Designing an antibody against a bacterial cold-shock protein

The target is a bacterial cold-shock protein: MAERETGTVKWFNAGKGYGFIERDNGEGDVFVHYSAINGAGFKTLDEGQRVEFDVVESDKGPQAQDVEALGESVTSFSTGPEDSEEIFSDDTDSVF

The starting antibody Fv, numbered sequentially along each chain, is: VH: EVQLQQSGAELVRPGALVKLSCKASGFTVADYPIHWVKQRPEQGLELIGWIHPKYGTLIYDPKFQDKASITADTSSNTAYLQLSSLTSEDTAVYYCARGRKASLDYWGQGTTLTVSS VL: DIKMTQSPSSMSASLGESVTITCKASRDLYGGVSWYQQKPWKSPKTLIYYADELEDGVPSRFSGSGSGQDYSLTISSLESDDTATYYCLQMSYSPYTFGSGTKLELK

The predicted pose of the binder on its target:
């Protein structure tokens, strides 16, 4: 694999465990499953969050792997700083 | 309660520039994607782009990249849409909307822009 | 661009009937679909998100379903207040695209 890609999380359905990332390189959007997110704890992503990742091809199209947050984290589930702020609570309102 | 209050109707000449505003109340604009939507009769609804101020995200539909500029001022809790080099094709109603859960859950009342020579 | 083929473009139905509006996508969307109601001179109102989740405050006679390329909005027990134009929106692939709309009128 060459260089990792960067992109922006479009949405992530925490209840279903998947979402989509818009790729910076203009090659379209990529599917992300929660198991591809690096870090400990409950794995999720925020809408608008900047990420880096690898892309692999699959039967259903490109998929993101080894997904890591870029820059400052605002959520407690990322591998970034501890926080209790609450974009995740918005994403998980149906479970909250 | 969540509200998005948009600026008033605009009547402008071709080639001009206009800046439309969308003031949020009941939530902090920095914490959510704010989308802009164009609606023309017979053309339906088109998403222009969106901004997420907390993350510094700014994304445009490619067909609007040279037409539109989206910004936000977190101190005034307001998002903006600037349209340049106006033509009759830009005559439309423009909405701002808050993004959430792969949807647009709250909408402003719309701003009518008329470009007339 | 993802084409959202919404059908029918218009329909009439009677009070108390059930109707279904469909959107077919040009590729699989993984449930990134939402549905909107718009009355004349008003902004759209969100009915359904994530293809089948009901927005708070929306009557339960509205329901969404679908997967892959095929999505639908069902309105059961039609009321006069349901006269409006309905739109689907996909947000799985950029650029995000709306269906062309369905005008619903009650007889």
């Amino acid at each position: 694999m060459a260089e990792r890609e960067t992109g922006t999380v479009k949405w992530f359905n925490a209840g279903k465990g998947y979402g989509f990332i818009e790729r910076d390189n203009g090659e379209g959007d990529v599917f992300v499953h929660y198991s591809a997110i690096n870090g400990a704890g409950f794995k999720t992503l925020d809408e608008g969050q900047r990420v880096e990742f690898d892309v692999v091809e699959s039967d259903k199209g490109p998929q993101a792997q080894d997904v890591e947050a870029l820059g400052e984290s605002v959520t407690s589930f990322s591998t970034g700083p501890e926080d209790s702020e609450e974009i995740f609570s918005d994403d998980t309102d149906s479970v909250f | 309660e969540v509200q998005l209050q948009q600026s008033g109707a605009e009547l402008v000449r071709p080639g001009a520039l206009v800046k439309l505003s969308c003031k949020a109340s009941g939530f902090t604009v920095a914490d959510y994607p704010i989308h802009w939507v164009k609606q023309r009769p017979e053309q339906g609804l088109e998403l222009i782009g969106w901004i997420h101020p907390k993350y510094g995200t700014l994304i445009y539909d490619p067909k609007f990249q040279d037409k539109a500029s989206i910004t936000a001022d977190t101190s005034s809790n307001t998002a903006y849409l600037q349209l340049s080099s106006l033509t009759s094709e830009d005559t439309a109603v423009y909405y701002c909307a808050r993004g959430r859960k792969a949807s647009l859950d709250y909408w402003g009342q719309g701003t009518t822009l008329t470009v007339s020579s | 661009d993802i084409k959202m083929t919404q059908s029918p473009s218009s329909m009439s139905a009677s009070l108390g009937e059930s109707v279904t509006i469909t959107c077919k996508a040009s590729r699989d969307l993984y449930g990134g679909v939402s549905w909107y109601q718009q009355k004349p001179w008003k902004s759209p109102k969100t009915l359904i998100y994530y293809a089948d989740e009901l927005e708070d405050g929306v009557p339960s006679r509205f329901s969404g379903s679908g997967s892959g390329q095929d999505y639908s909005l069902t309105i059961s027990s039609l009321e006069s207040d349901d006269t409006a134009t309905y739109y689907c929106l996909q947000m799985s692939y950029s650029p995000y695209t709306f269906g062309s709309g369905t005008k619903l009128e009650l007889k």

All structures and outcomes here are computed, so every statement about binding is a prediction rather than a measurement.

The first design changes heavy-chain Arg100 to Lys, light-chain Leu29 to Pro and light-chain Tyr50 to Phe. Arg100 grazes target Glu47, Leu29 grazes target Phe20, and Tyr50 lies against target Trp11 and Asn13. The combination is predicted to be neutral, and the starting antibody remains the template. Phe50 keeps the same packing, suggesting that the ring matters more than its hydroxyl here.

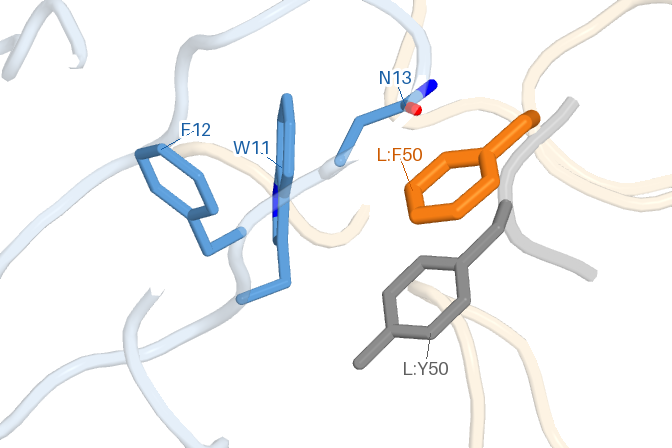
Light-chain Tyr50 (old side chain, gray) to Phe (new, orange), with target Trp11, Phe12 and Asn13 in blue. Dashes in these pictures mark polar contacts in a single prediction; the description keeps to bonds found in a majority of the models.

The next design changes heavy-chain Tyr55 to Leu and light-chain Ser92 to Arg. Tyr55 hydrogen-bonds to target Asp46 and packs along Asp46, Gly48 and Gln49; Ser92 meets target Phe20 and bonds through its backbone to Lys10. The pair ranks far worse, and no reliable pose emerges. Losing the aromatic ring or placing a positive charge near target Lys10 could each be responsible.

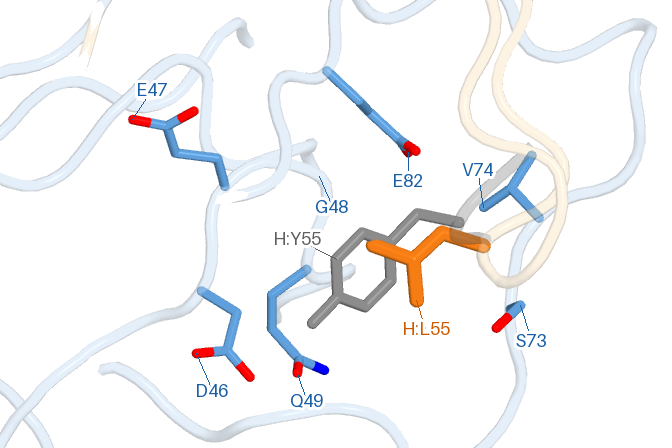
Heavy-chain Tyr55 to Leu, with target residues including Asp46, Gly48 and Gln49.

Light-chain Tyr96, which rests on target Lys10, is changed alone to Trp. The result is a predicted loss, with the binding mode uncertain. The larger ring may not fit beside the lysine.

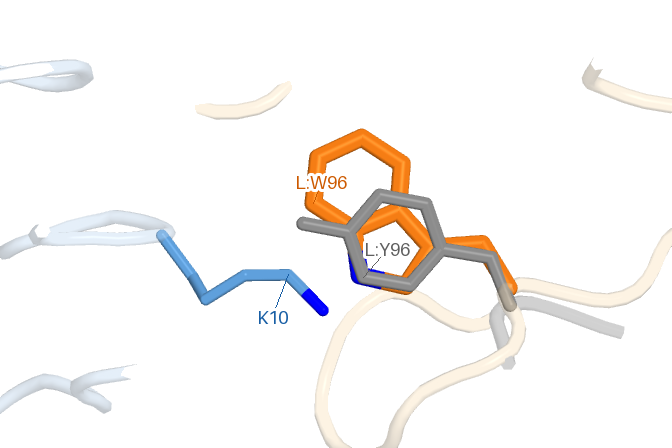
Light-chain Tyr96 to Trp, with target Lys10.

Heavy-chain Trp50 to Phe is combined with light-chain Tyr50 to Arg and Ser92 to Gly. The original residues pack on target Gly48, Trp11 with Asn13, and Phe20, respectively. This design ranks far worse and cannot be placed with confidence. Each change removes or shrinks a packing surface, so the cost may be shared.

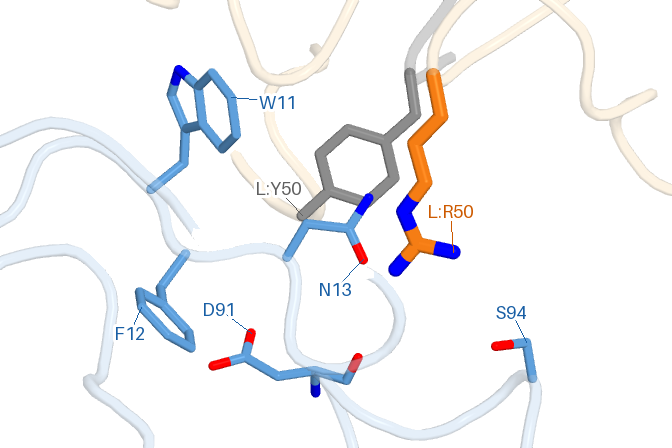
Light-chain Tyr50 to Arg, laid onto the template's pose, with target residues including Trp11, Phe12 and Asn13.

Another design changes heavy-chain Tyr32 to Asp, heavy-chain Lys101 to Arg and light-chain Tyr93 to Gln. Tyr32 has no steady contact, Lys101 bonds through its backbone to target Glu47, and Tyr93 covers target Phe20 and Asp29. The set is predicted to be deleterious and gives no dependable pose. Removing the ring against target Phe20 is one possible cause.

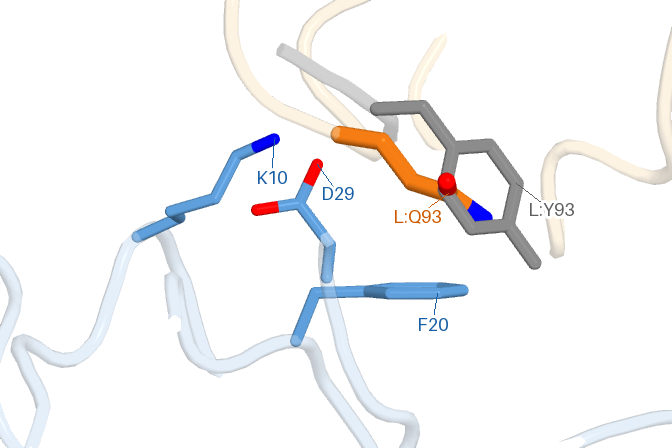
Light-chain Tyr93 to Gln, laid onto the template's pose, with target Lys10, Phe20 and Asp29.

Next come heavy-chain Thr57 to Asn and Ile59 to Thr, with light-chain Arg27 to Leu. Thr57 touches target Thr8 and bonds to the Gly48 backbone, Ile59 packs on target Thr8 and Glu22, and Arg27 has no lasting partner. The design ranks better and becomes the template. All three new residues touch the target only lightly, but the pose shifts. Heavy-chain Trp50 moves from target Gly48 to Glu22, while heavy-chain Tyr55 trades its Asp46 bond for one to the Gly48 backbone and reaches Thr8. The gain may lie in this reseating.

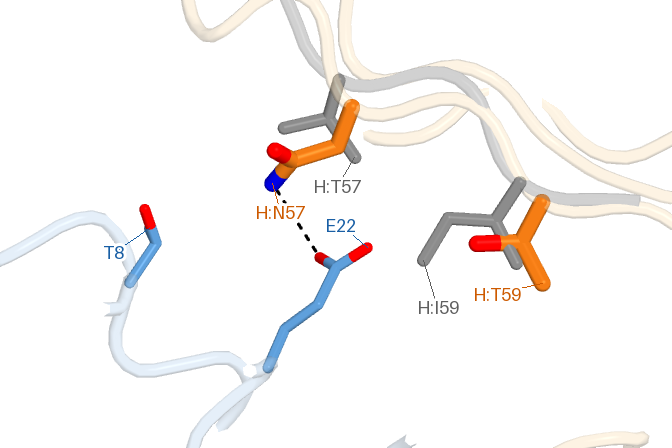
Heavy-chain Thr57 to Asn and Ile59 to Thr, with target Thr8 and Glu22 and the old binder laid onto the new pose.

Heavy-chain Asn57, which skims target Thr8 and Glu22, is then changed back to Thr. A large predicted loss follows, and the template keeps Asn. Thr57 regains its bond to the target Gly48 backbone, but the pose moves and heavy-chain Tyr55 leaves target Arg50. These contacts hardly explain a loss of this size.

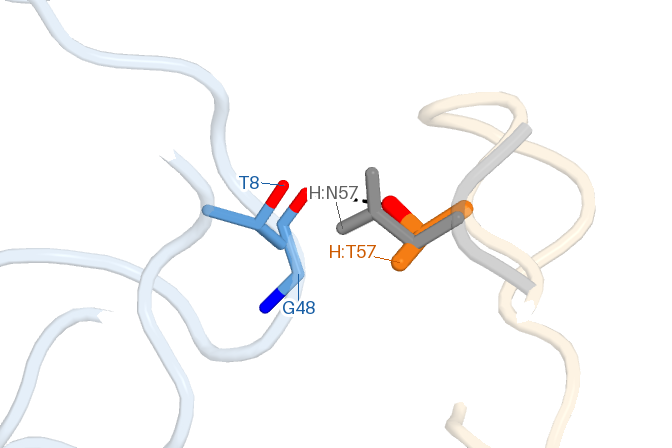
Heavy-chain Asn57 to Thr, with target Thr8 and Gly48 and the old binder laid onto the new pose.

The following design changes heavy-chain Tyr55 to His, heavy-chain Thr59 to Glu and light-chain Tyr96 to Phe. Tyr55 spans target Thr8, Gly48 and Arg50, Thr59 brushes target Glu22, and Tyr96 now hydrogen-bonds to target Lys10. It ranks worse. In a shifted pose, His55 retains only Gly48, Glu59 brings a negative charge close to Glu22, and Phe96 lacks the hydroxyl to bond with Lys10. Any of these could contribute.

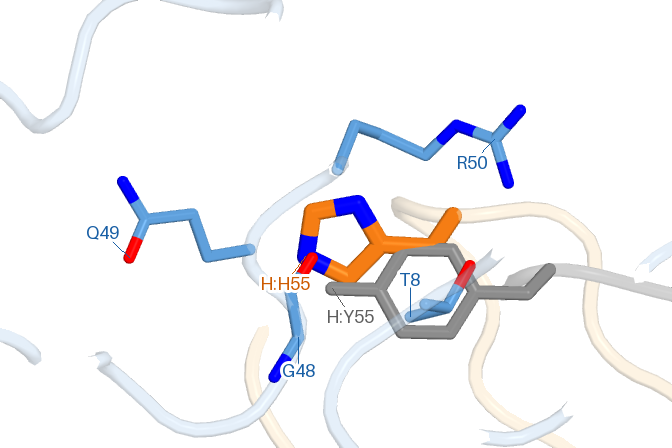
Heavy-chain Tyr55 to His, with target Thr8, Gly48, Gln49 and Arg50.

Two light-chain changes follow, Ser92 to Thr and Tyr96 to Asp. Ser92 sits against target Phe20, while Tyr96 packs on and bonds to target Lys10. The pair brings a predicted gain and is carried forward. Asp96 forms a salt bridge with Lys10, and Thr92 packs on both Trp11 and Phe20 while bonding through its backbone to Lys10. The charge pairing and extra methyl group probably outweigh a salt bridge lost as the pose shifts, between light-chain Asp52 and target Lys16.

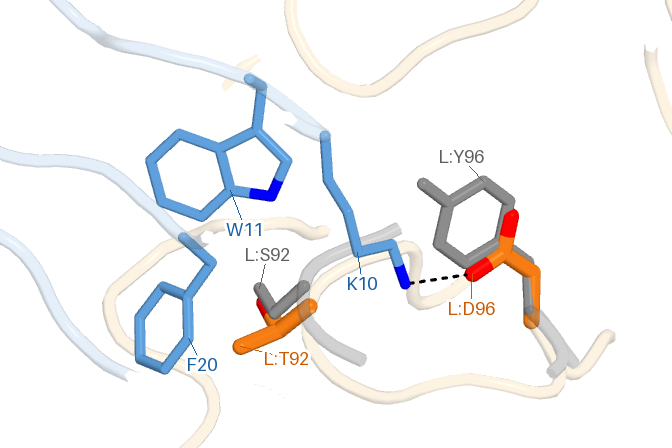
Light-chain Ser92 to Thr and Tyr96 to Asp, with target Lys10, Trp11 and Phe20 and the old binder laid onto the new pose.

Heavy-chain Thr59 to Ile and Ala102 to Ser are tried with light-chain Asp96 to Tyr. In this template Thr59 hydrogen-bonds to target Glu22, Ala102 rests on target Trp11, and Asp96 pairs with target Lys10. The design ranks far worse, leaving no trustworthy pose. A plausible reason is that Ile cannot supply the hydrogen bond nor Tyr the salt bridge, while Ser adds polarity against an aromatic ring.

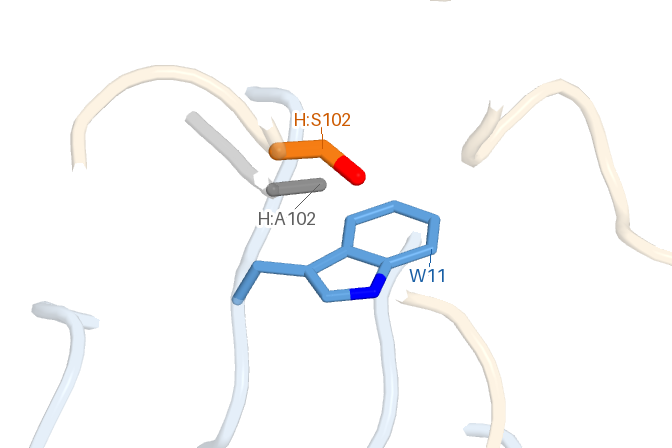
Heavy-chain Ala102 to Ser, with target Trp11.

Heavy-chain Phe27 to Tyr, at a site without steady target contact, accompanies light-chain Tyr93 to Thr and Asp96 to His. Tyr93 lies on target Phe20, and Asp96 holds target Lys10. These changes are predicted to be deleterious. Thr93 no longer reaches Phe20, and His96 offers a hydrogen bond in place of the salt bridge. The pose also shifts, parting light-chain Thr92 from target Trp11 and breaking light-chain Ser94's bond to Lys10, so the loss is probably spread across this loop.

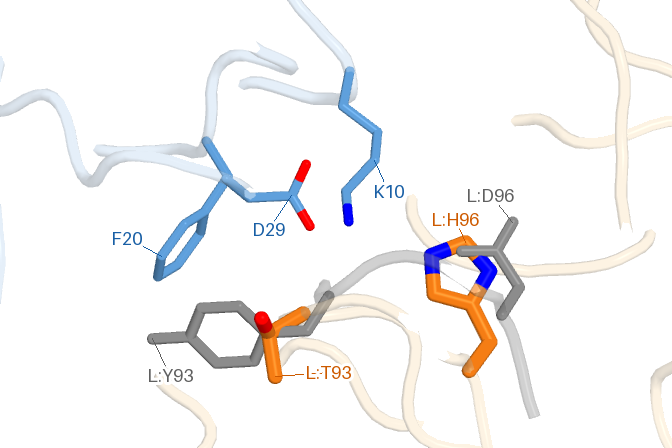
Light-chain Tyr93 to Thr and Asp96 to His, with target Lys10, Phe20 and Asp29.

Heavy-chain Lys101, whose backbone bonds to target Glu47, is changed to Ser. The effect is predicted to be neutral, and the template stands. The bond survives a shift in pose, suggesting that the lysine side chain adds little.

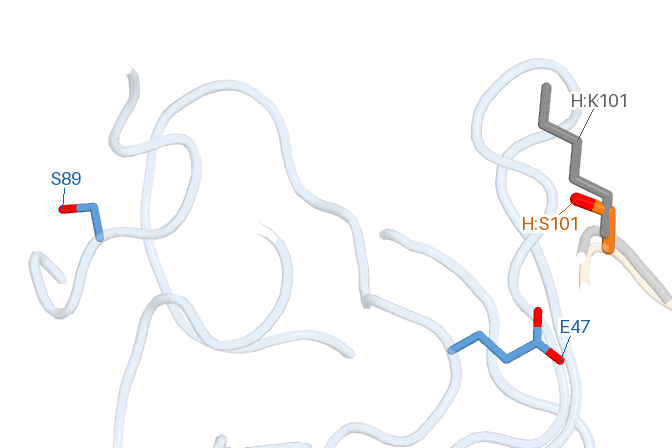
Heavy-chain Lys101 to Ser, with target Glu47 and Ser89.

A further design changes heavy-chain Thr59 to Ala, heavy-chain Lys101 to Gly and light-chain Tyr93 to Phe. The old residues meet target Glu22, Glu47 and Phe20, respectively. The outcome is a large predicted loss. Gly101 keeps the backbone bond and Phe93 packs on Phe20 and Asp29, but Ala59 cannot hydrogen-bond to Glu22. That missing bond may be the cause, although glycine could also loosen its loop.

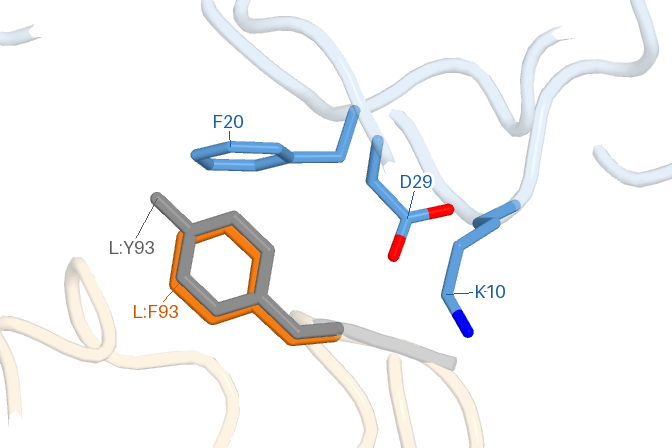
Light-chain Tyr93 to Phe, with target Lys10, Phe20 and Asp29.

Heavy-chain Asn57, which now packs on and bonds to target Thr8, is again changed to Thr. This time the design ranks better and becomes the template. Thr57 packs on target Thr8 and Arg50 and bonds to the Gly48 backbone, and a shift in pose lets the backbone of heavy-chain Ala102 bond to target Glu47. The two templates differ only at light-chain positions 92 and 96, so those residues presumably alter how the heavy chain can sit.

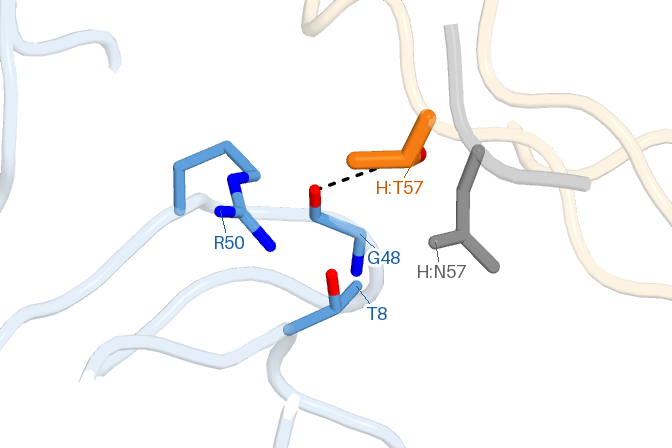
Heavy-chain Asn57 to Thr, with target Thr8, Gly48 and Arg50.

Heavy-chain Arg98, which has no steady target contact, is changed to Val. The design ranks about the same and is not adopted. Val98 also makes no steady contact. As the pose moves, heavy-chain Pro33 gains packing on target Glu47 while heavy-chain Ala102 loses its bond there, perhaps an even trade.

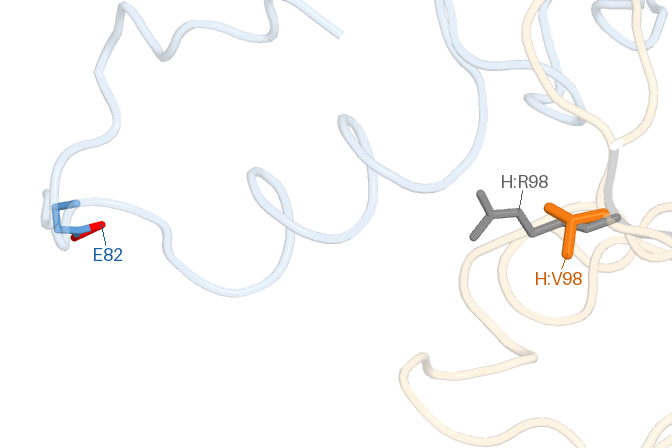
Heavy-chain Arg98 to Val, with target Glu82.

The best design carries heavy-chain Ile59 to Thr and light-chain Arg27 to Leu, Ser92 to Thr and Tyr96 to Asp. It ranks far better than the starting antibody, and its interface is modelled with confidence.

Its sequence is: VH: EVQLQQSGAELVRPGALVKLSCKASGFTVADYPIHWVKQRPEQGLELIGWIHPKYGTLTYDPKFQDKASITADTSSNTAYLQLSSLTSEDTAVYYCARGRKASLDYWGQGTTLTVSS VL: DIKMTQSPSSMSASLGESVTITCKASLDLYGGVSWYQQKPWKSPKTLIYYADELEDGVPSRFSGSGSGQDYSLTISSLESDDTATYYCLQMTYSPDTFGSGTKLELK

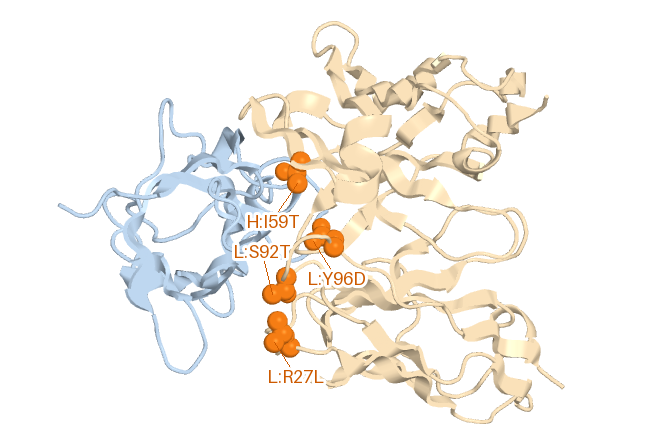
The final complex, with the target pale blue, the binder pale orange and side chains that differ from the start as orange spheres.

The predictions favor a light chain that answers target Lys10 with Asp96 and a hydrogen bond from Ser94. Around the target's aromatic patch of Trp11, Tyr18, Phe20 and Phe31, they favor rings at light-chain positions 30, 50 and 93, with compact light-chain Thr92 and heavy-chain Ala102 against Trp11. On the heavy chain, Trp50, His52 and Tyr55 cover the target's Asp46 to Gln49 stretch, and position 101 appears to work through its backbone. A small polar Thr is favored at heavy-chain 59, although it has no steady contact in the final model, and Thr at heavy-chain 57 beats Asn only once light-chain Thr92 and Asp96 are present.

The predictions disfavor Trp at light-chain 96. Less certainly, because these changes come in groups, they argue against an acid near target Glu22, Arg at light-chain 92, smaller residues at heavy-chain 55, and removing the rings that face target Trp11 and Phe20.